# Varying a minibinder against a DUF6879 domain-containing protein

A helical tryptophan marks the site studied here on a DUF6879 domain-containing protein from Actinomycetes, with hydrophobic neighbours around it and charged residues farther out. All structures and binding outcomes below were predicted by computation, and none came from an assay.

Target sequence: MVDLVSGVEFDRLFRSFRDTAFRLETQGVYREPVEDEPLRRFLNGEPPDDAWLASWTDNVRAATSEGRSFRRVRVLTEPLTDYLRFEMDLALRANLPAGEEIRSLSMSEAKSLGLPLGTDFWMFDDHQVGVMHFGDRGMLGLEMITDTAEIAQYRQWRDRAWNAAAPAKEWAVLVR

Starting 63-residue minibinder: NMTVEETKKEAEKIKDILLDFKARGGMMAFDYIEYRMKKAKADGNMLLYNLLKKMKEEAKRAQ

Modelled complex:
């Protein structure tokens, strides 16, 4: 059984990095309970209300004002799931305006780059890597990677993903 | 509109979400409670609103 970083310790990672926090997203659906009602509103065509995301976007905005970056590459299913449409629409209204940098790759592009499909991770400042573990009710926590050779591999995956992925102005057309 | 019993079940579901966030991490736990309070008020479900308000106040005191 792997010890997972969660709780206050997990939250602290997103406030304490010095330069960059990078996320690779590889799944077409995540089962996060706090997204249940916002997702329902989206699917039913109801007016959006993004207040449930406020602490995240406030933290992104604070980081951006201090010159720190939140970066994300999202691997997209073909065709897009309803969940991904929700996430991309939300990003255009909330995450991007807060300063989060989000790029996308198709599933086929991600495969051709040799990315670790099925392995979501966060990387902080080039040297802290947390592999995300998910259960039936969303994220369980991060498995922190300590082996130097493995960290170097995650660094290469991050660079490949980030450098190849399409910026927001290119993927925004997929939401429309 | 929800019955009293349905409302109490919904409040318990939201409480479980709050506790999961506090145990597993999630800076958005209070954002979620406030979001659901706003929805309850807009739906006219003041029982749910008041149950969530009490839950939020108790959670703040436990911090």
């Amino acid at each position: 059984m792997v010890d997972l970083v969660s709780g206050v310790e997990f939250d602290r990672l997103f406030r304490s990095f010095r330069d960059t926090a990078f996320r690779l997203e590889t799944q077409g659906v995540y089962r996060e309970p706090v997204e249940d009602e916002p997702l329902r509103r989206f699917l039913n065509g109801e007016p959006p209300d993004d207040a449930w995301l406020a602490s995240w976007t406030d933290n992104v905005r604070a980081a951006t004002s201090e010159g720190r970056s939140f970066r994300r590459v999202r691997v997209l299913t073909e065709p897009l799931t309803d969940y991904l449409r929700f996430e991309m629409d939300l990003a255009l209204r909330a995450n991007l305006p807060a300063g989060e940098e989000i790029r996308s790759l198709s599933m086929s592009e991600a495969k051709s780059l040799g990315l670790p499909l099925g392995t979501d991770f966060w990387m902080f400042d080039d040297h802290q890597v947390g592999v995300m573990h998910f259960g039936d009710r969303g994220m369980l926590g991060l498995e922190m990677i300590t082996d130097t050779a493995e960290i170097a591999q995650y660094r290469q995956w991050r660079d490949r993903a980030w450098n190849a992925a399409a910026p927001a102005k290119e993927w925004a057309v997929l939401v429309r | 509109n929800m019955t009293v019993e349905e409302t109490k079940k919904e409040a318990e579901k939201i409480k479980d979400i709050l506790l999961d966030f506090k145990a597993r991490g999630g800076m958005m736990a209070f954002d979620y409670i406030e979001y659901r309070m706003k929805k309850a008020k807009a739906d006219g479900n003041m029982l749910l609103y008041n149950l969530l308000k009490k839950m939020k106040e108790e959670a703040k005191r436990a911090q």

That tryptophan, the target's W52, lay against the binder's M28, D31 and Y35. The binder approached with its first two helices and the loop between them. Each round mutated the current lead, the best design so far, and was compared with it.

## Round 1: M28I

The binder's loop residue M28, which rested against the target's W52, L53 and W56, became isoleucine. The modelled interaction got much weaker, and the starting design was kept. No reliable pose emerged. Isoleucine is shorter and branches near the backbone, so it may have fitted poorly in this version of the binder.

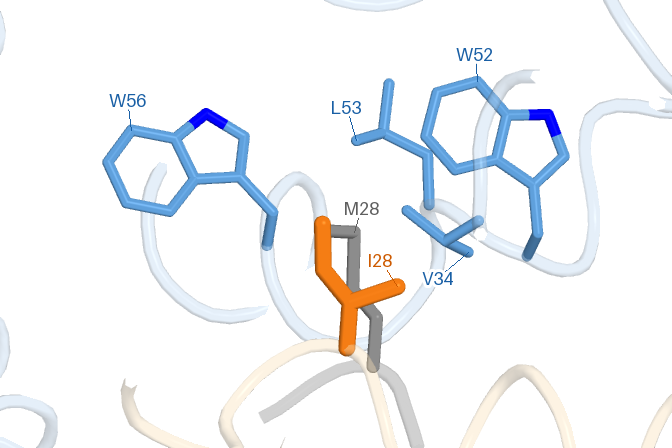
M28I is shown with the old side chain in gray, the new one in orange and target residues V34, W52, L53 and W56 in blue. Dashes in these pictures mark polar contacts in a single prediction; the text goes by what most predictions agree on, which may be fewer bonds.

## Round 2: K39Y

On binder helix 2, tyrosine replaced K39, which formed a salt bridge with the target's E37 but sat near its positive R40. The modelled interaction became much stronger, making this the current lead. Y39 packed against and hydrogen-bonded to the target's R41 and D49, and the binder's Y35 gained a hydrogen bond to R41. Tyrosine probably suited this mixed-charge patch by offering a ring and a hydroxyl while removing a repulsion.

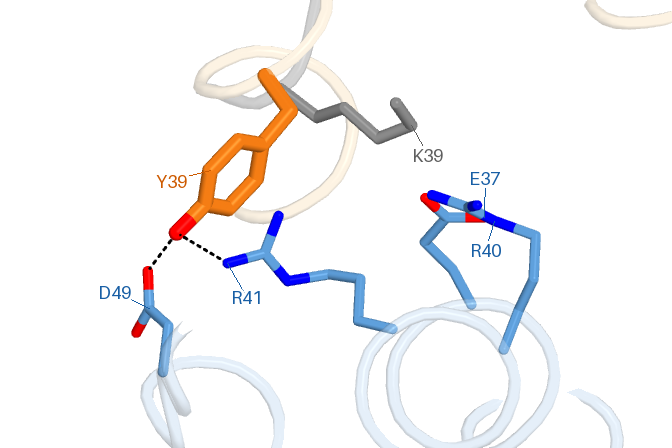
K39Y is shown with target residues E37, R40, R41 and D49.

## Round 3: F21I, G26R, M28L and D31Q

These mutations ran from helix 1 through the loop to helix 2. The binder's F21 had touched the target's V34, G26 its D11, and M28 its L53 and W56, while D31 lay on W52 and hydrogen-bonded to S55. Together they greatly weakened the modelled interaction and were dropped. The variant could not be placed reliably, and no single mutation could be blamed.

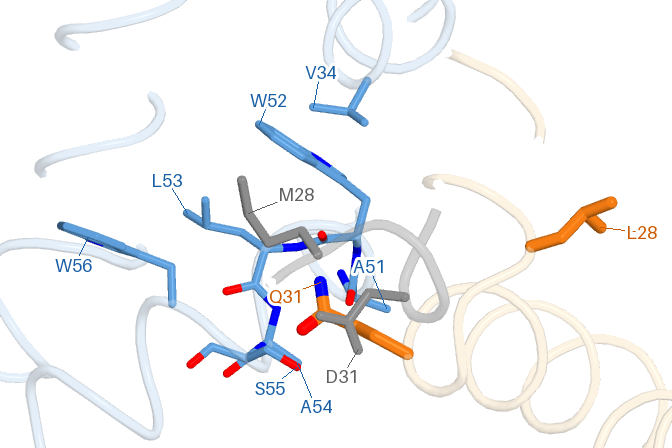
D31Q and M28L are laid onto the earlier pose, near target residues W52, L53, S55 and W56.

## Round 4: M28I

Isoleucine was tried with Y39 now present, in a lead whose M28 contacted the target's L53 and W56. A much weaker modelled interaction followed, so methionine stayed. I28 lay against the target's V34 and W52 instead, and hydrogen bonds from the binder's Y32 and Y35 to the target's D36 and R41 disappeared. Altered loop packing may have disturbed helix 2.

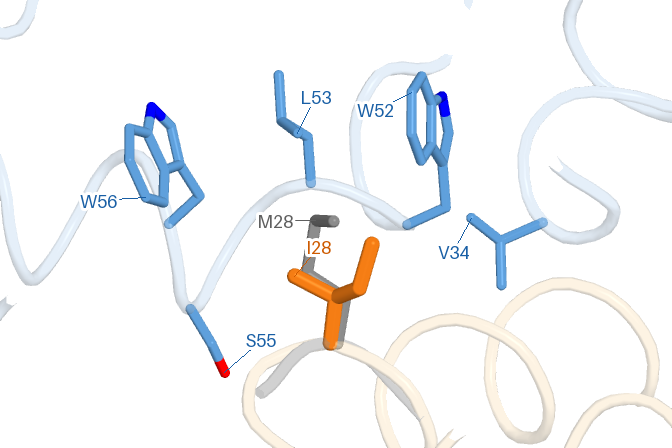
M28I is shown among target residues V34, W52, L53, S55 and W56.

## Round 5: M55I and E57D

Both mutations fell on binder helix 3, where neither M55 nor E57 had lasting contact with the target. The modelled interaction strengthened, and both were carried forward. The new residues made no lasting contact either, so the contacts did not explain the gain.

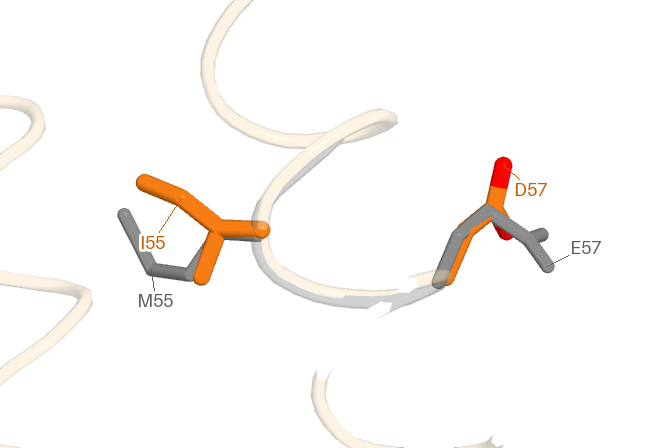
M55I and E57D are shown, with no target residue near enough to draw.

## Round 6: D16E, F21N, Y35K and K38R

On binder helix 1, D16 had grazed the target's R137 and F21 had covered its V34. On helix 2, Y35 lay among the target's E37, P38, D49 and W52, and K38 formed a salt bridge with D49. The modelled interaction weakened sharply, and the set was discarded. The binder adopted a different pose, with K35 pairing with the target's E143 and E150, and E16 meeting its G135 and D136. The move suggested that the original interface no longer held.

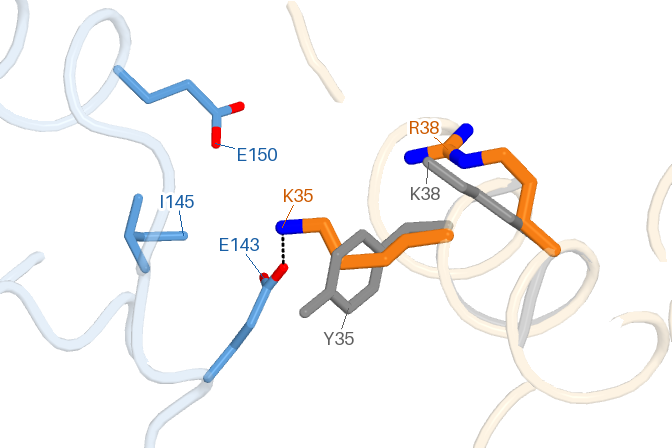
Y35K and K38R are shown with the old binder laid onto the new pose, near target residues E143, I145 and E150.

## Round 7: Y35K

Here the binder's Y35 alone became lysine, removing the ring from among the target's E37, P38, D49 and W52. The modelled interaction was far weaker, and the lead stood. No dependable pose was found. Although the nearby acids might attract lysine, the proline and tryptophan probably favored a flat aromatic partner.

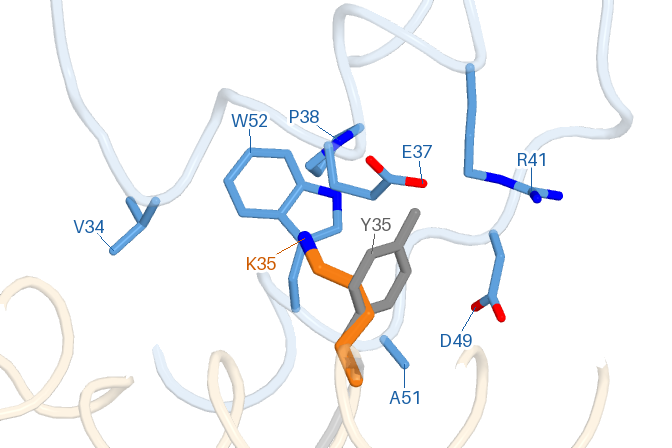
Y35K is laid onto the earlier pose, beside target residues E37, P38, D49 and W52.

## Round 8: R24W, G26K, R36S and Y39Q

The binder's R24 had hydrogen-bonded to the target backbone at G7 and R137. G26 had bonded to the target's D11, R36 had leaned on its E37, and Y39 had engaged its R41 and D49. Replacing all four made the modelled interaction much weaker, and none was kept. Without a credible pose, their effects could not be separated.

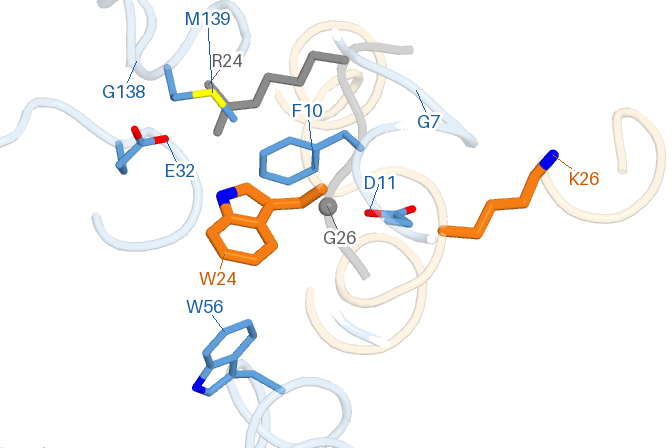
R24W and G26K are laid onto the earlier pose, near target residues G7, F10, D11 and M139.

## Round 9: F21A

Alanine replaced F21, whose ring reached from binder helix 1 to the target's V34. The modelled interaction lost much of its strength, so the lead was retained. The variant had no well-defined pose, perhaps because nothing else in this design made up for the lost packing.

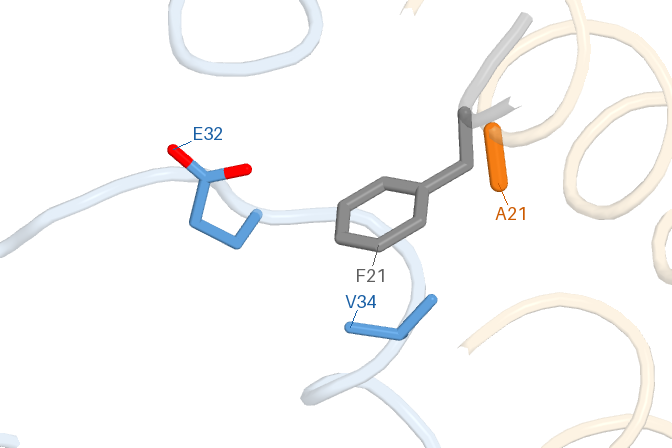
F21A is shown with target residues E32 and V34.

## Round 10: Y35M

Methionine took the place of the binder's Y35 against the target's E37, P38, D49 and W52. This left the modelled interaction far weaker, and tyrosine stayed. No trustworthy pose resulted. Taken with Y35K, the loss suggested that a flexible chain, charged or hydrophobic, could not stand in for the ring.

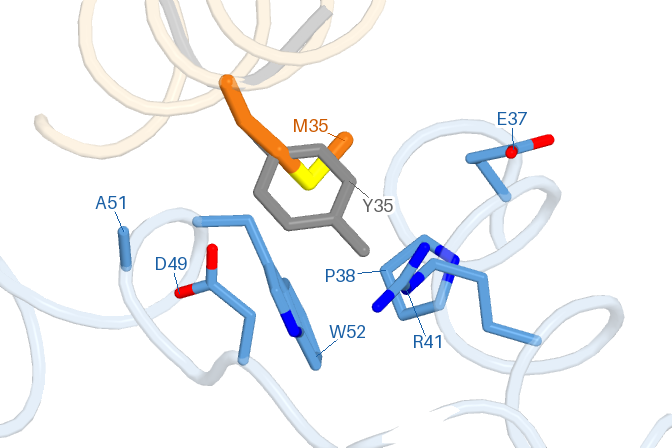
Y35M is laid onto the earlier pose, among target residues E37, P38, D49 and W52.

## Round 11: M28N

The binder's M28, nestled against the target's W52, L53 and W56, became asparagine. The modelled interaction weakened greatly, and the mutation was dropped. The binder's placement was uncertain, but a short polar amide was probably a poor match for this hydrophobic patch.

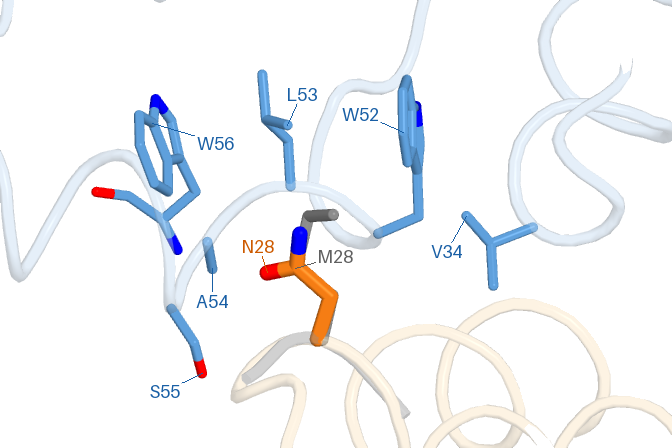
M28N is laid onto the earlier pose, beside target residues W52, L53 and W56.

## Round 12: F21A, K22L, A23E and I33L

On binder helix 1, F21 had contacted the target's V34, and A23 had brushed its S6 and G7. Neither K22 nor I33, on helix 2, touched the target consistently. The modelled interaction got stronger, and all four mutations entered the current lead.

A21 only grazed V34, but the binder's I17 now packed there. E23 formed a backbone hydrogen bond with the target's G7, which L22 lightly touched, while L33 made no lasting contact. The binder's M27 gained packing and a backbone hydrogen bond with the target's D11. Since F21A alone had been costly, one or more of its companions apparently compensated.

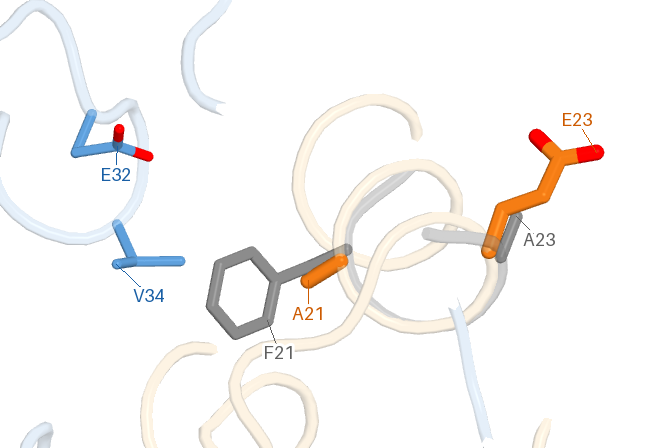
A23E and F21A are shown with target residues E32 and V34.

## Round 13: R24K

Lysine replaced R24 on binder helix 1, which bonded to the target backbone at G7 and R137 and lay on its L140. The modelled interaction was about as strong as before, so arginine remained. K24 kept those contacts and added packing and a hydrogen bond with the target's M139, but the binder's D20 lost its salt bridge to R137. Gain and loss may have cancelled.

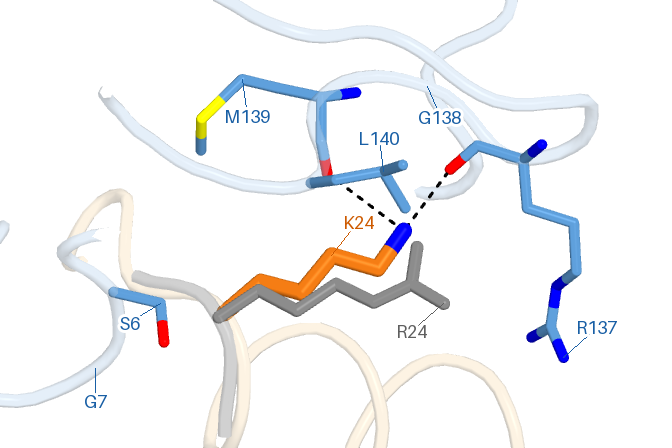
R24K is shown with target residues G7, R137, M139 and L140.

## Round 14: G26R

The binder's loop residue G26, whose backbone bonded to the target's D11, became arginine. The modelled interaction held roughly steady, and the lead was unchanged. R26 lay against the target's F10 and M139 and formed a salt bridge with its E32. However, the binder's M27 let go of D11, and M28 of the target's W52, which probably offset the additions.

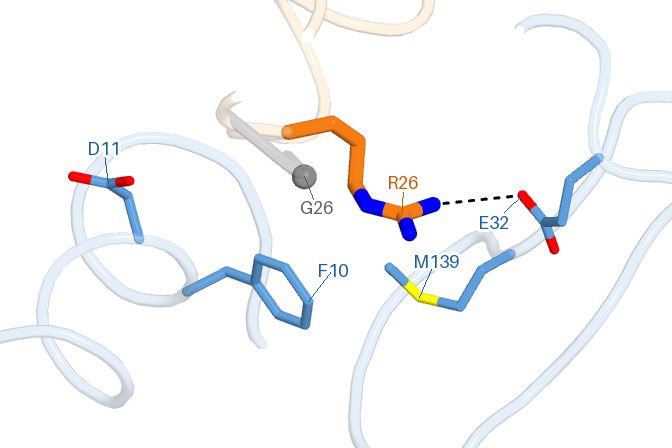
G26R is shown with target residues F10, D11, E32 and M139.

## Round 15: Y32Q and K38H

On binder helix 2, Y32 had packed against the target's V34 and D36 and hydrogen-bonded to the latter, while K38 had paired with its D49. The modelled interaction came out much weaker, and neither mutation was kept. No reliable pose remained. Losing the ring, the positive charge or both could have been responsible.

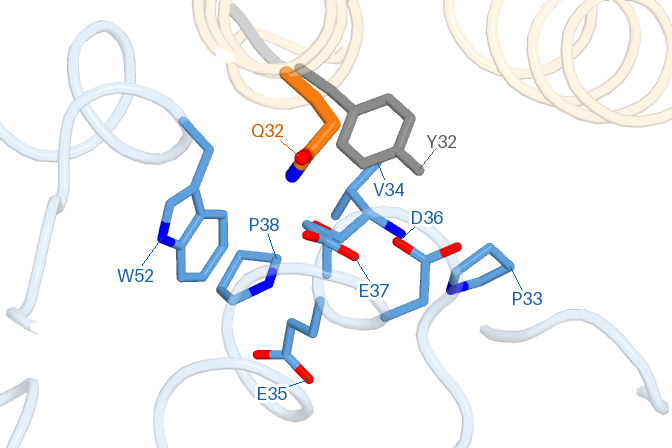
Y32Q is laid onto the earlier pose, near target residues V34, D36 and W52.

## Round 16: D20A and M28I

D20, on binder helix 1, had formed a salt bridge with the target's R137, and M28 had contacted its W52, L53 and W56. The modelled interaction changed little, so the lead stayed. A20 lost the bridge, but I28 retained methionine's partners and added the target's V34. The binder's M27 reached the target's R15, and R24 no longer sat near the like charge of R137. The contrast with rounds 1 and 4 suggested that D20A or the mutations adopted since had accommodated isoleucine.

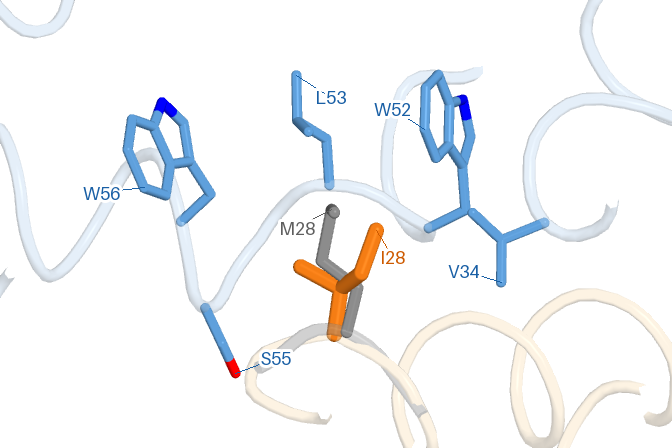
M28I is shown with target residues V34, W52, L53 and W56.

## Round 17: E23R, D31E, Y35E and Y39S

The binder's E23 had shared a backbone hydrogen bond with the target's G7. Along helix 2, D31 had engaged the target's W52 and S55, Y35 its E37, P38, D49 and W52, and Y39 its R41 and D49. The modelled interaction became far weaker, and the variant was set aside. It lacked a dependable pose. Removing both rings and adding an acid near E37 and D49 were plausible causes, though neither was isolated.

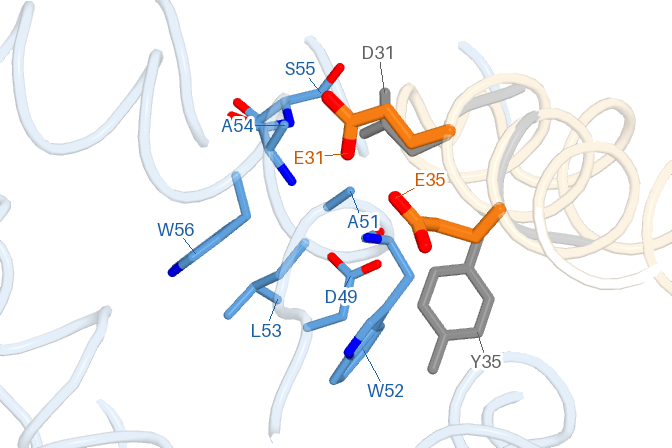
Y35E and D31E are laid onto the earlier pose, near target residues D49, W52 and S55.

## The resulting design: F21A, K22L, A23E, I33L, K39Y, M55I and E57D

The round 12 lead was the best overall, with a much stronger modelled interaction than the start and a confidently predicted interface.

Final sequence: NMTVEETKKEAEKIKDILLDALERGGMMAFDYLEYRMKYAKADGNMLLYNLLKKIKDEAKRAQ

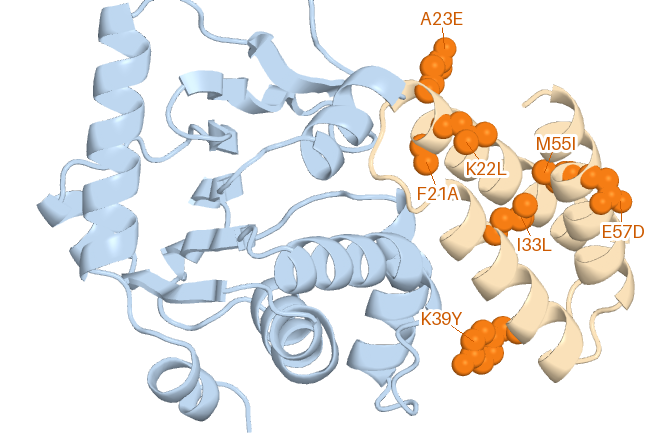
The whole final complex is shown with the target in pale blue, the binder in pale orange and side chains that differ from the start as orange spheres.

## What this target wants from a binder

The predictions favored tyrosines on binder helix 2: Y35 against the target's P38 and W52, and Y39 at its R41 and D49. The best design also kept D31 hydrogen-bonded to the target's S55, Y32 on its V34 and D36, and a positive K38 beside its D49, although none of these was mutated alone.

In the binder's loop, the predictions favored a hydrophobic residue at 28 that reached the target's W52, L53 and W56. Methionine was the safer choice, with isoleucine tolerated in only one setting. Backbone hydrogen bonds tied binder positions 23, 24, 26 and 27 to the target's G7 or D11, with room for lysine at 24 or arginine at 26.

The changes to avoid, by these predictions, were a flexible chain at binder position 35, a short polar residue at 28, and trimming F21 without other packing to cover the target's V34.